Designing a minibinder against a cupin barrel

An exposed β-strand poses a mixed chemical problem: its backbone needs hydrogen-bond partners, while nearby hydrophobic side chains need cover and acidic ones need water or a compatible neighbour. This site on a cupin 2 barrel domain-containing protein presented all of these to a 91-residue minibinder. Every structure and binding effect described here was predicted by computation, and none was measured.

Target sequence: MIVSIEIEPGNYLPSHWDSNEELLVVTGGRVTATIDDETVDLHAGQCAVVPEIEPHELRNDGDETASIIGFFPGTELTATFDDVLQPFGTAEVTLGSAPAEDRQERTD

Starting binder: LAAPDDVLVRIRVAEPPASGDVHVLPDGWRARRDADGRWTAWIGRGSPSLPDPDLDEAHRALLRDPSRFSGAEIVALARRVERLIDRIFDQ

In the starting model, the binder's first strand paired with the target backbone from I2 to E8, and its helices covered target L23, V25, I69 and F71. Each mutant was made from the best design so far, called the parent sequence, which was replaced only when a mutant improved on it. Residues belong to the binder unless identified as the target's.

The first mutant combined W29I and A78F. Loop residue W29 had rested on target V93, and A78, in the second helix, on target V25, I69 and F71. The predicted binding outlook was negative. No reliable bound arrangement emerged, possibly because phenylalanine needed more room than the helix had against the target.

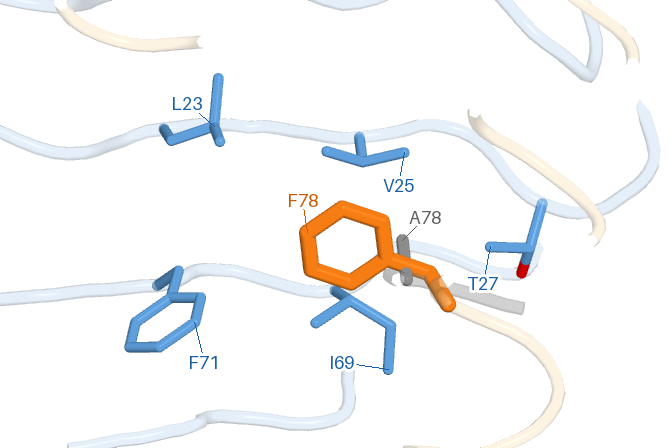
A78F near target V25, I69 and F71, with the old side chain gray, the new one orange and target residues blue. Throughout, dashed lines are the polar contacts of just the one model drawn; the text counts only contacts that most of the models share.

R12H and L63E came next. On the first strand, R12 had formed a salt bridge with target E6, while L63 in the first helix had touched target F72 and P73. Predicted affinity was reduced. The binder could not be placed with confidence; weakening a charge pair or putting a carboxylate against nonpolar rings could each have contributed.

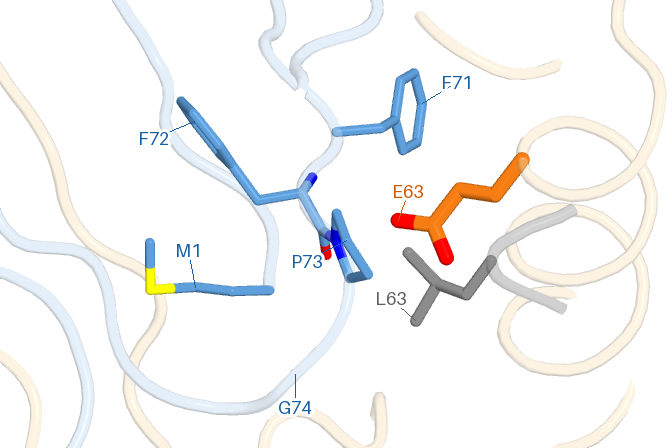
L63E beside target F71, F72 and P73.

W29I was then paired with I85Y, changing the tryptophan on target V93 and a second-helix residue lying against target S4. With these mutations, affinity was expected to decrease. The complex was too uncertain to show whether the smaller loop residue or the bulkier tyrosine was responsible.

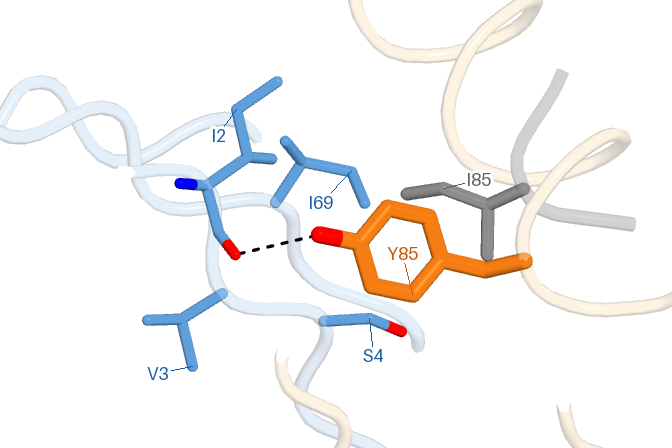
I85Y near target I2, S4 and I69.

V9S and A78D altered strand and helix together. The V9 side chain had nestled among target M1, V3 and L95, and A78 had faced the patch around target I69. This binder was predicted to underperform the parent sequence. It had no dependable pose, plausibly because both mutations put polar groups where burial would strip away their water.

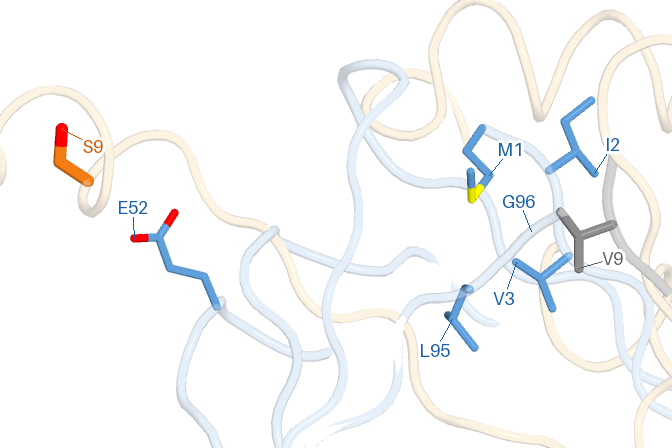
V9S laid onto the earlier design's pose, near target M1, V3 and L95.

E15D shortened a loop residue that had grazed target N11, and G46T added a side chain at a third-strand position with no lasting contact. Relative to the parent sequence, the modelled interaction was stronger, and both mutations were kept. The binder shifted, D15 hydrogen-bonded to target N11, and T46 brushed target G96. R10 and R38 gained hydrogen bonds to target S4 and G10, respectively, while W39 left target F88. The shorter acid may have suited its partner, although the gain could have come from the wider rearrangement.

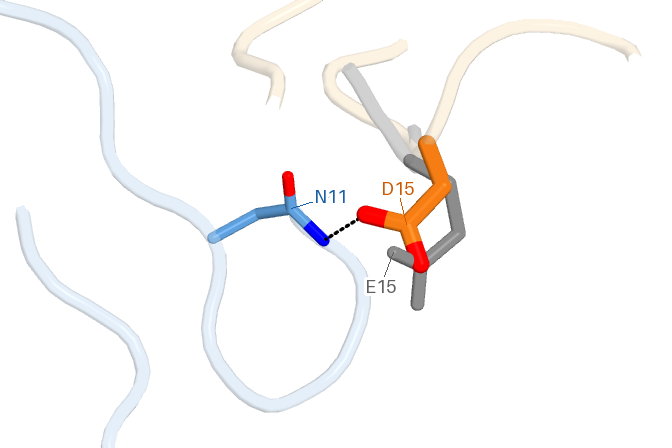
E15D beside target N11.

The next mutant carried V13F and W42E. In the first strand, V13 had leaned on target I7 and Y12; in the third, W42 had met target L13, P14 and F81. This binder was predicted to grip the target worse. F13 kept the backbone pairing and reached target I5, I7 and L13, but E42 made no sustained contact and D15 lost its hydrogen bond. Exchanging an aromatic ring for a charge probably left a hydrophobic patch uncovered.

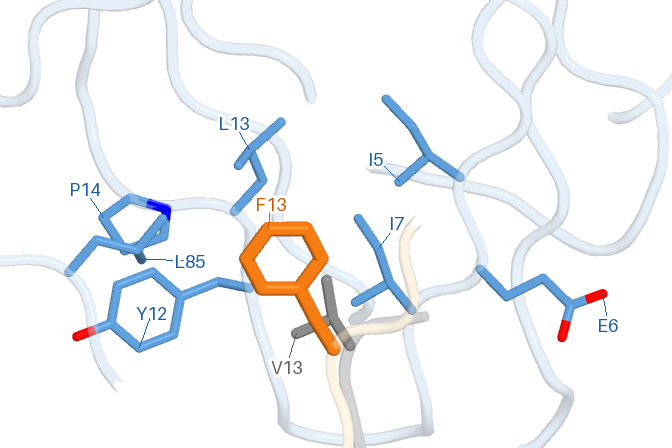
V13F among target I5, I7, Y12 and L13.

R12K was tried with A78F. By now R12 only skimmed target E6, while A78 still sat against target V25, I69 and F71. The computed binding outlook was strongly negative, and no trustworthy pose was found. Since lysine preserved the charge, crowding at position 78 seemed the likelier cause, though it was not tested alone.

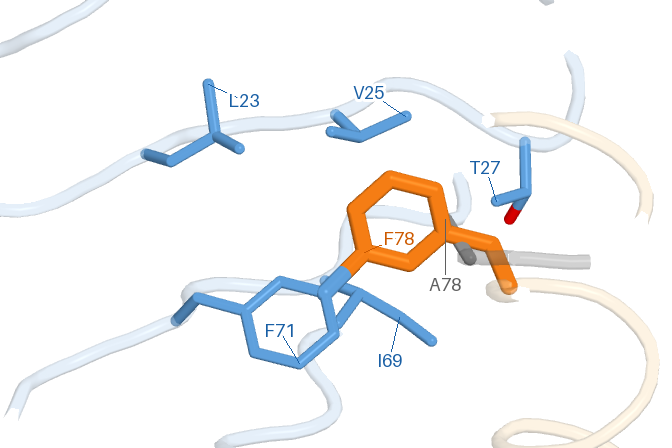
A78F facing target L23, V25, I69 and F71.

I11M, R12S and W29L were introduced together. First-strand I11 had contacted target V3, R12 had grazed target E6, and W29 had covered target V93. Modelled affinity was reduced. M11 retained its backbone bonds but lay against target I5, S12 stayed marginal, and L29 had no stable partner. Lost nonpolar contact may have mattered, consistent with the earlier mutants that shrank W29.

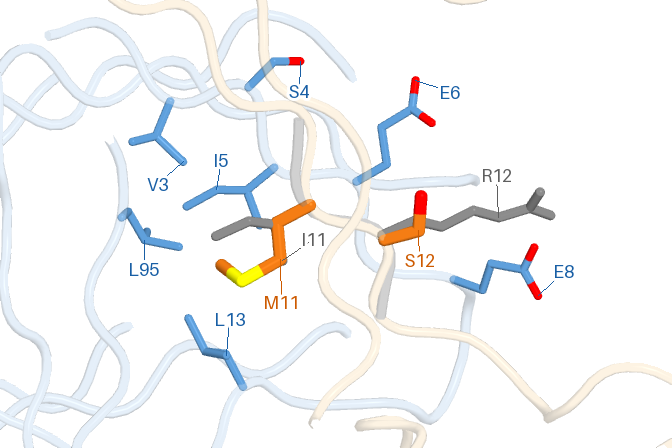
I11M and R12S along target V3, I5, E6 and E8.

Another mutant combined R12P, A14N and R38Q. R12 had lightly touched target E6, loop residue A14 had rested on target E8, and third-strand R38 had hydrogen-bonded to the backbone of target G10. Affinity was expected to decrease sharply. The binder moved, Q38 lost that bond, P12 and N14 made only glancing contacts, and V9 separated from target V3. Proline restricts the backbone and may have distorted the pairing strand.

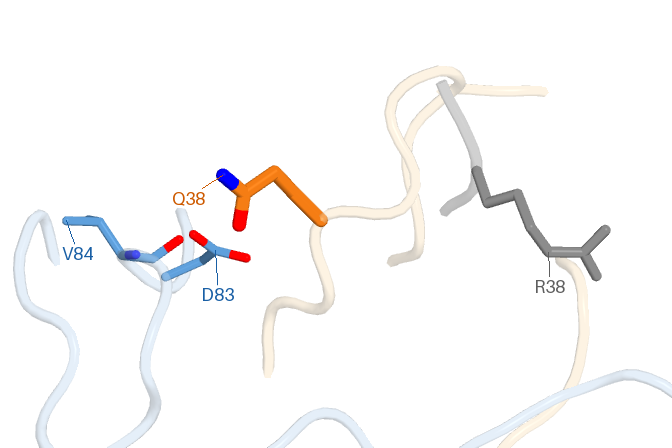
R38Q near target D83 and V84, with the old binder laid onto the new pose.

T40V and G71V followed. Third-strand T40 had brushed target Y12 and P14, and G71 in the second helix had lacked a regular partner. This binder was predicted to outbind the parent sequence, and both mutations were carried forward. V40 just reached target L13, while V71 settled against target C47. R33 also gained backbone pairing with target Q86, although L63 left target F72. Added hydrophobic surface probably helped, but neither valine could be credited separately.

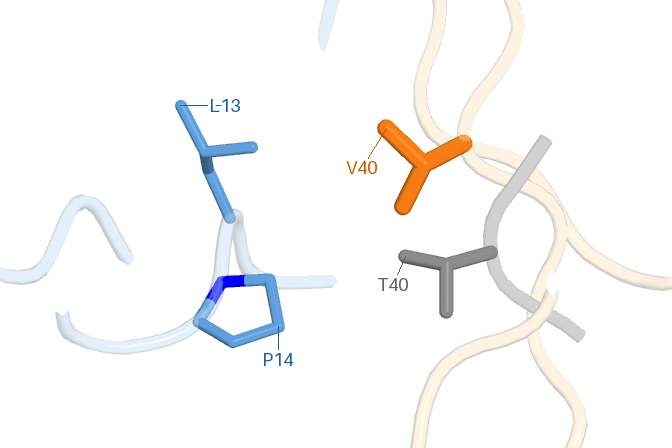
T40V near target L13 and P14, with the old binder laid onto the new pose.

I11T and D15Q changed the isoleucine covering target V3 and I5 and the aspartate bonded to target N11. Relative to the parent sequence, the computed interaction was far weaker. In a shifted pose, T11 lost that packing and its backbone bond to target E6, and Q15 merely grazed target E8 and N11. Threonine was perhaps too small and polar to hold the strand in place, and glutamine too long, like the original glutamate.

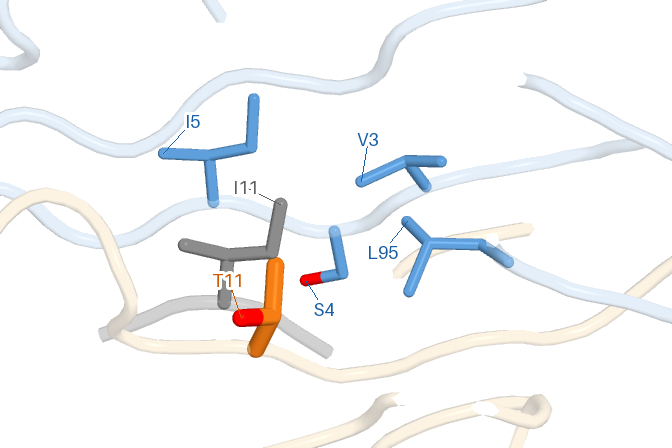
I11T beside target V3, S4, I5 and L95.

W42F, G44S and L50P were made together. In this parent sequence, W42 had lain on target V93 and L95, nearby G44 had made no consistent contact, and loop residue L50 had skimmed target I2. The binder was predicted to grip the target better, so all three were retained. F42 fitted against target L13, F81 and L85, S44 brushed target L95, and P50 had no steady partner. The smaller aromatic ring may have suited that hydrophobic cluster, though its effect was not isolated.

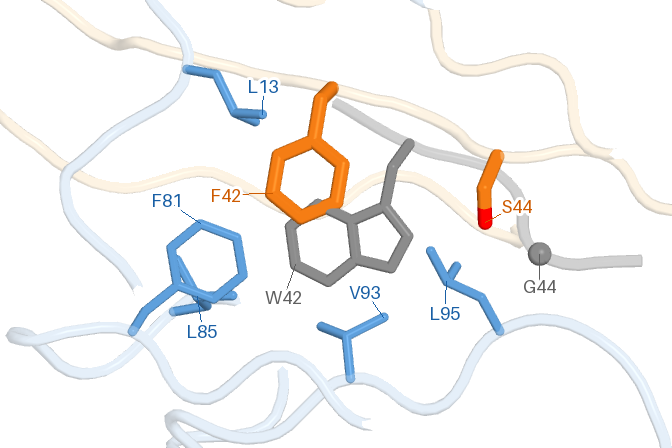
W42F and G44S near target L13, F81, L85, V93 and L95, with the old binder laid onto the new pose.

R10I came with S49G. R10 had hydrogen-bonded to target S4 and formed a salt bridge with target E6, whereas loop residue S49 had no persistent contact. The predicted binding outlook was strongly negative. I10 scarcely reached target S4, G49 remained unengaged, and A31 lost its backbone pairing with target Q86. This side of the strand appeared to need polar chemistry that isoleucine could not supply.

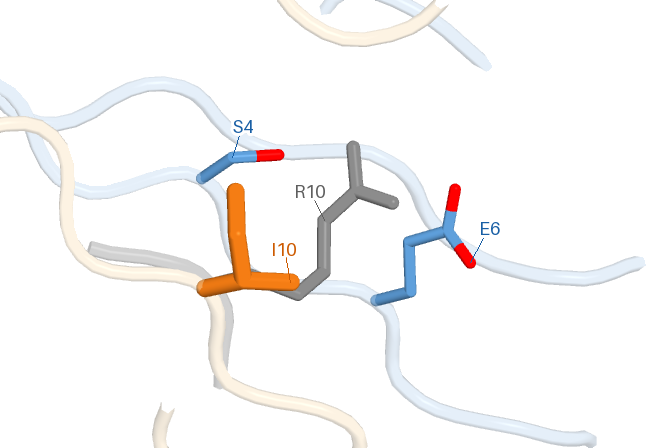
R10I opposite target S4 and E6.

I11K and R38T replaced the isoleucine on target V3 and I5 and an arginine now only grazing target G10 and N11. Computed affinity was greatly reduced. K11 kept the same neighbours and backbone bonds, but the binder shifted, T38 disengaged, and R10 lost its hydrogen bond to target S4. Holding a charge among hydrophobic side chains was probably costly even with those contacts preserved.

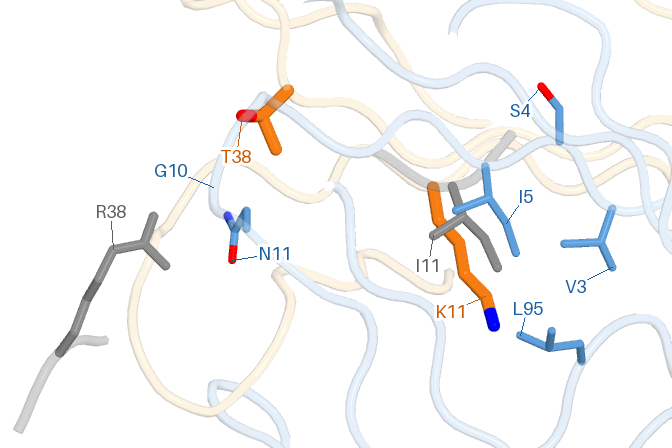
I11K and R38T with target V3, I5, G10 and N11.

F42A and H59A each removed a ring. F42 had contacted target L13, F81 and L85; first-helix H59 had touched target I2 and F71 and hydrogen-bonded to the backbone of target F72. Affinity was expected to fall steeply. A42 no longer held its patch, and A59 retained only target F71. The methyl groups were presumably too short to fill either space.

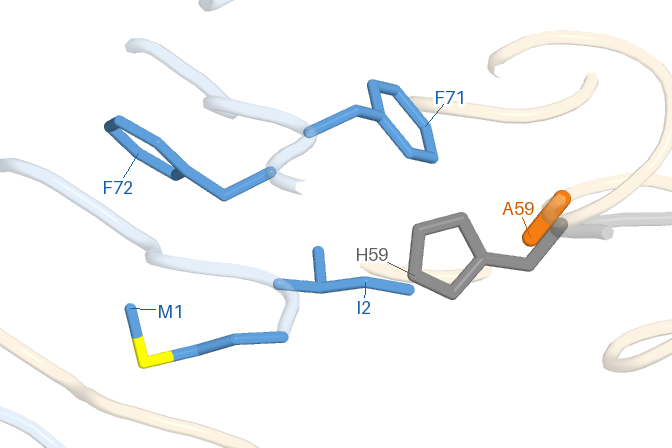
H59A near target M1, I2, F71 and F72.

V22Q and V24T made two loop positions more polar, and neither valine had been in regular contact with the target. This binder was predicted to outbind the parent sequence, and both mutations were kept. The new side chains did not engage the target either, so the contacts offered no explanation.

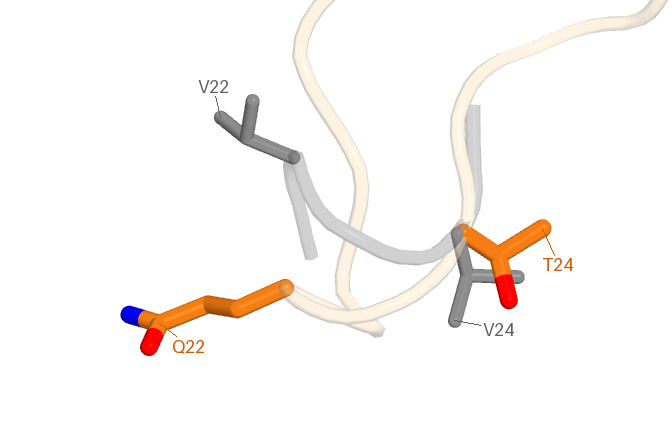
V22Q and V24T, with the old binder laid onto the new pose and no target residue close enough to draw.

D6Q and L25M also fell in loops. D6 had hydrogen-bonded to the backbone of target M1, and L25 had rested on target Q86. The modelled interaction was neither clearly stronger nor weaker, and the parent sequence stayed. Q6 preserved the bond and added contact with target I2, while M25 lost its partner, so the changes may have cancelled.

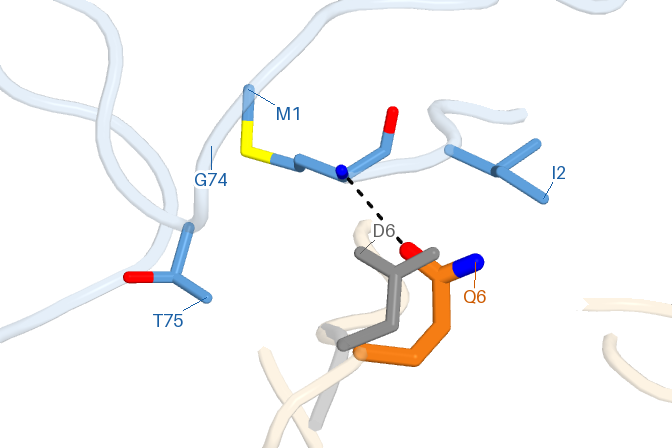
D6Q beside target M1, I2, G74 and T75.

V13M was combined with R79L. V13 had sat against target I7, Y12 and L13, and second-helix R79 had touched target T27 and hydrogen-bonded to its backbone. This binder was predicted to grip the target worse. M13 kept the valine's contacts, and L79 still touched target T27 but could not donate the hydrogen bond. That loss was a plausible cause, as was extra bulk at position 13, given the earlier V13F mutant.

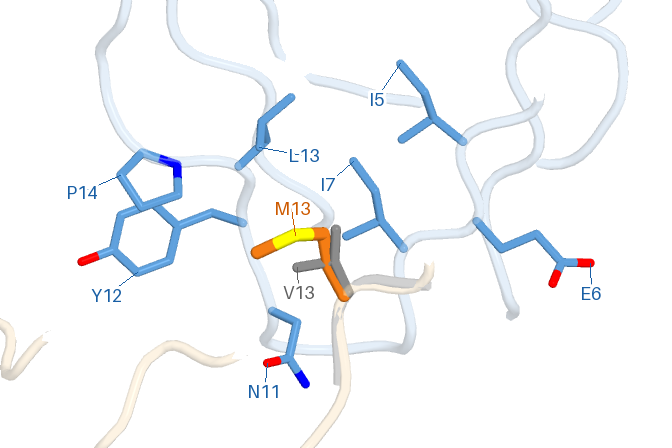
V13M among target I7, Y12 and L13.

The best design overall carried E15D, V22Q, V24T, T40V, W42F, G44S, G46T, L50P and G71V. It was predicted to bind far better than the starting binder, with a confidently modelled interface.

Final binder: LAAPDDVLVRIRVADPPASGDQHTLPDGWRARRDADGRWVAFISRTSPSPPDPDLDEAHRALLRDPSRFSVAEIVALARRVERLIDRIFDQ

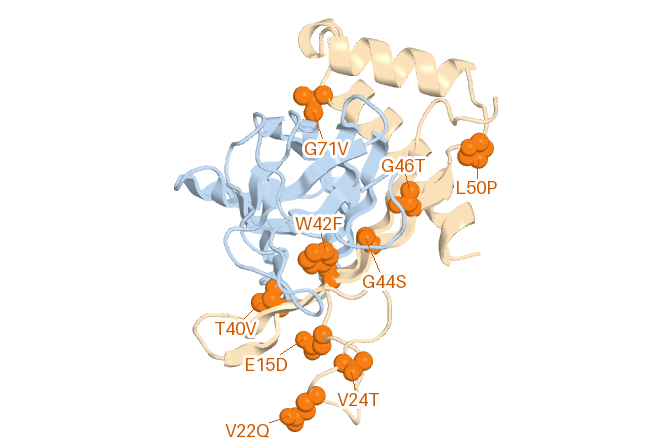
The whole final complex, with the target pale blue, the binder pale orange and side chains that differ from the start as orange spheres.

The predictions favored a binder strand paired through V7, V9, I11 and V13 with the target backbone from I2 to E8. Branched hydrophobic side chains suited those binder positions, while arginines at 10 and 12 complemented target E6 and E8. Alongside the strand, the models favored an aromatic residue at 42 against target L13, F81 and L85. On the helices, they favored a small A78 and nonpolar L62 and L63 around target F71, with H59 and R79 hydrogen-bonding to the target backbone.

Because mutations always came in groups, the warnings for individual positions remained inferences. The predictions argued against polar or charged residues at 9, 11 and 63, bulk or charge at 78, larger residues at 13, proline in the pairing strand, and removal of the arginine at 10 or the ring at 42.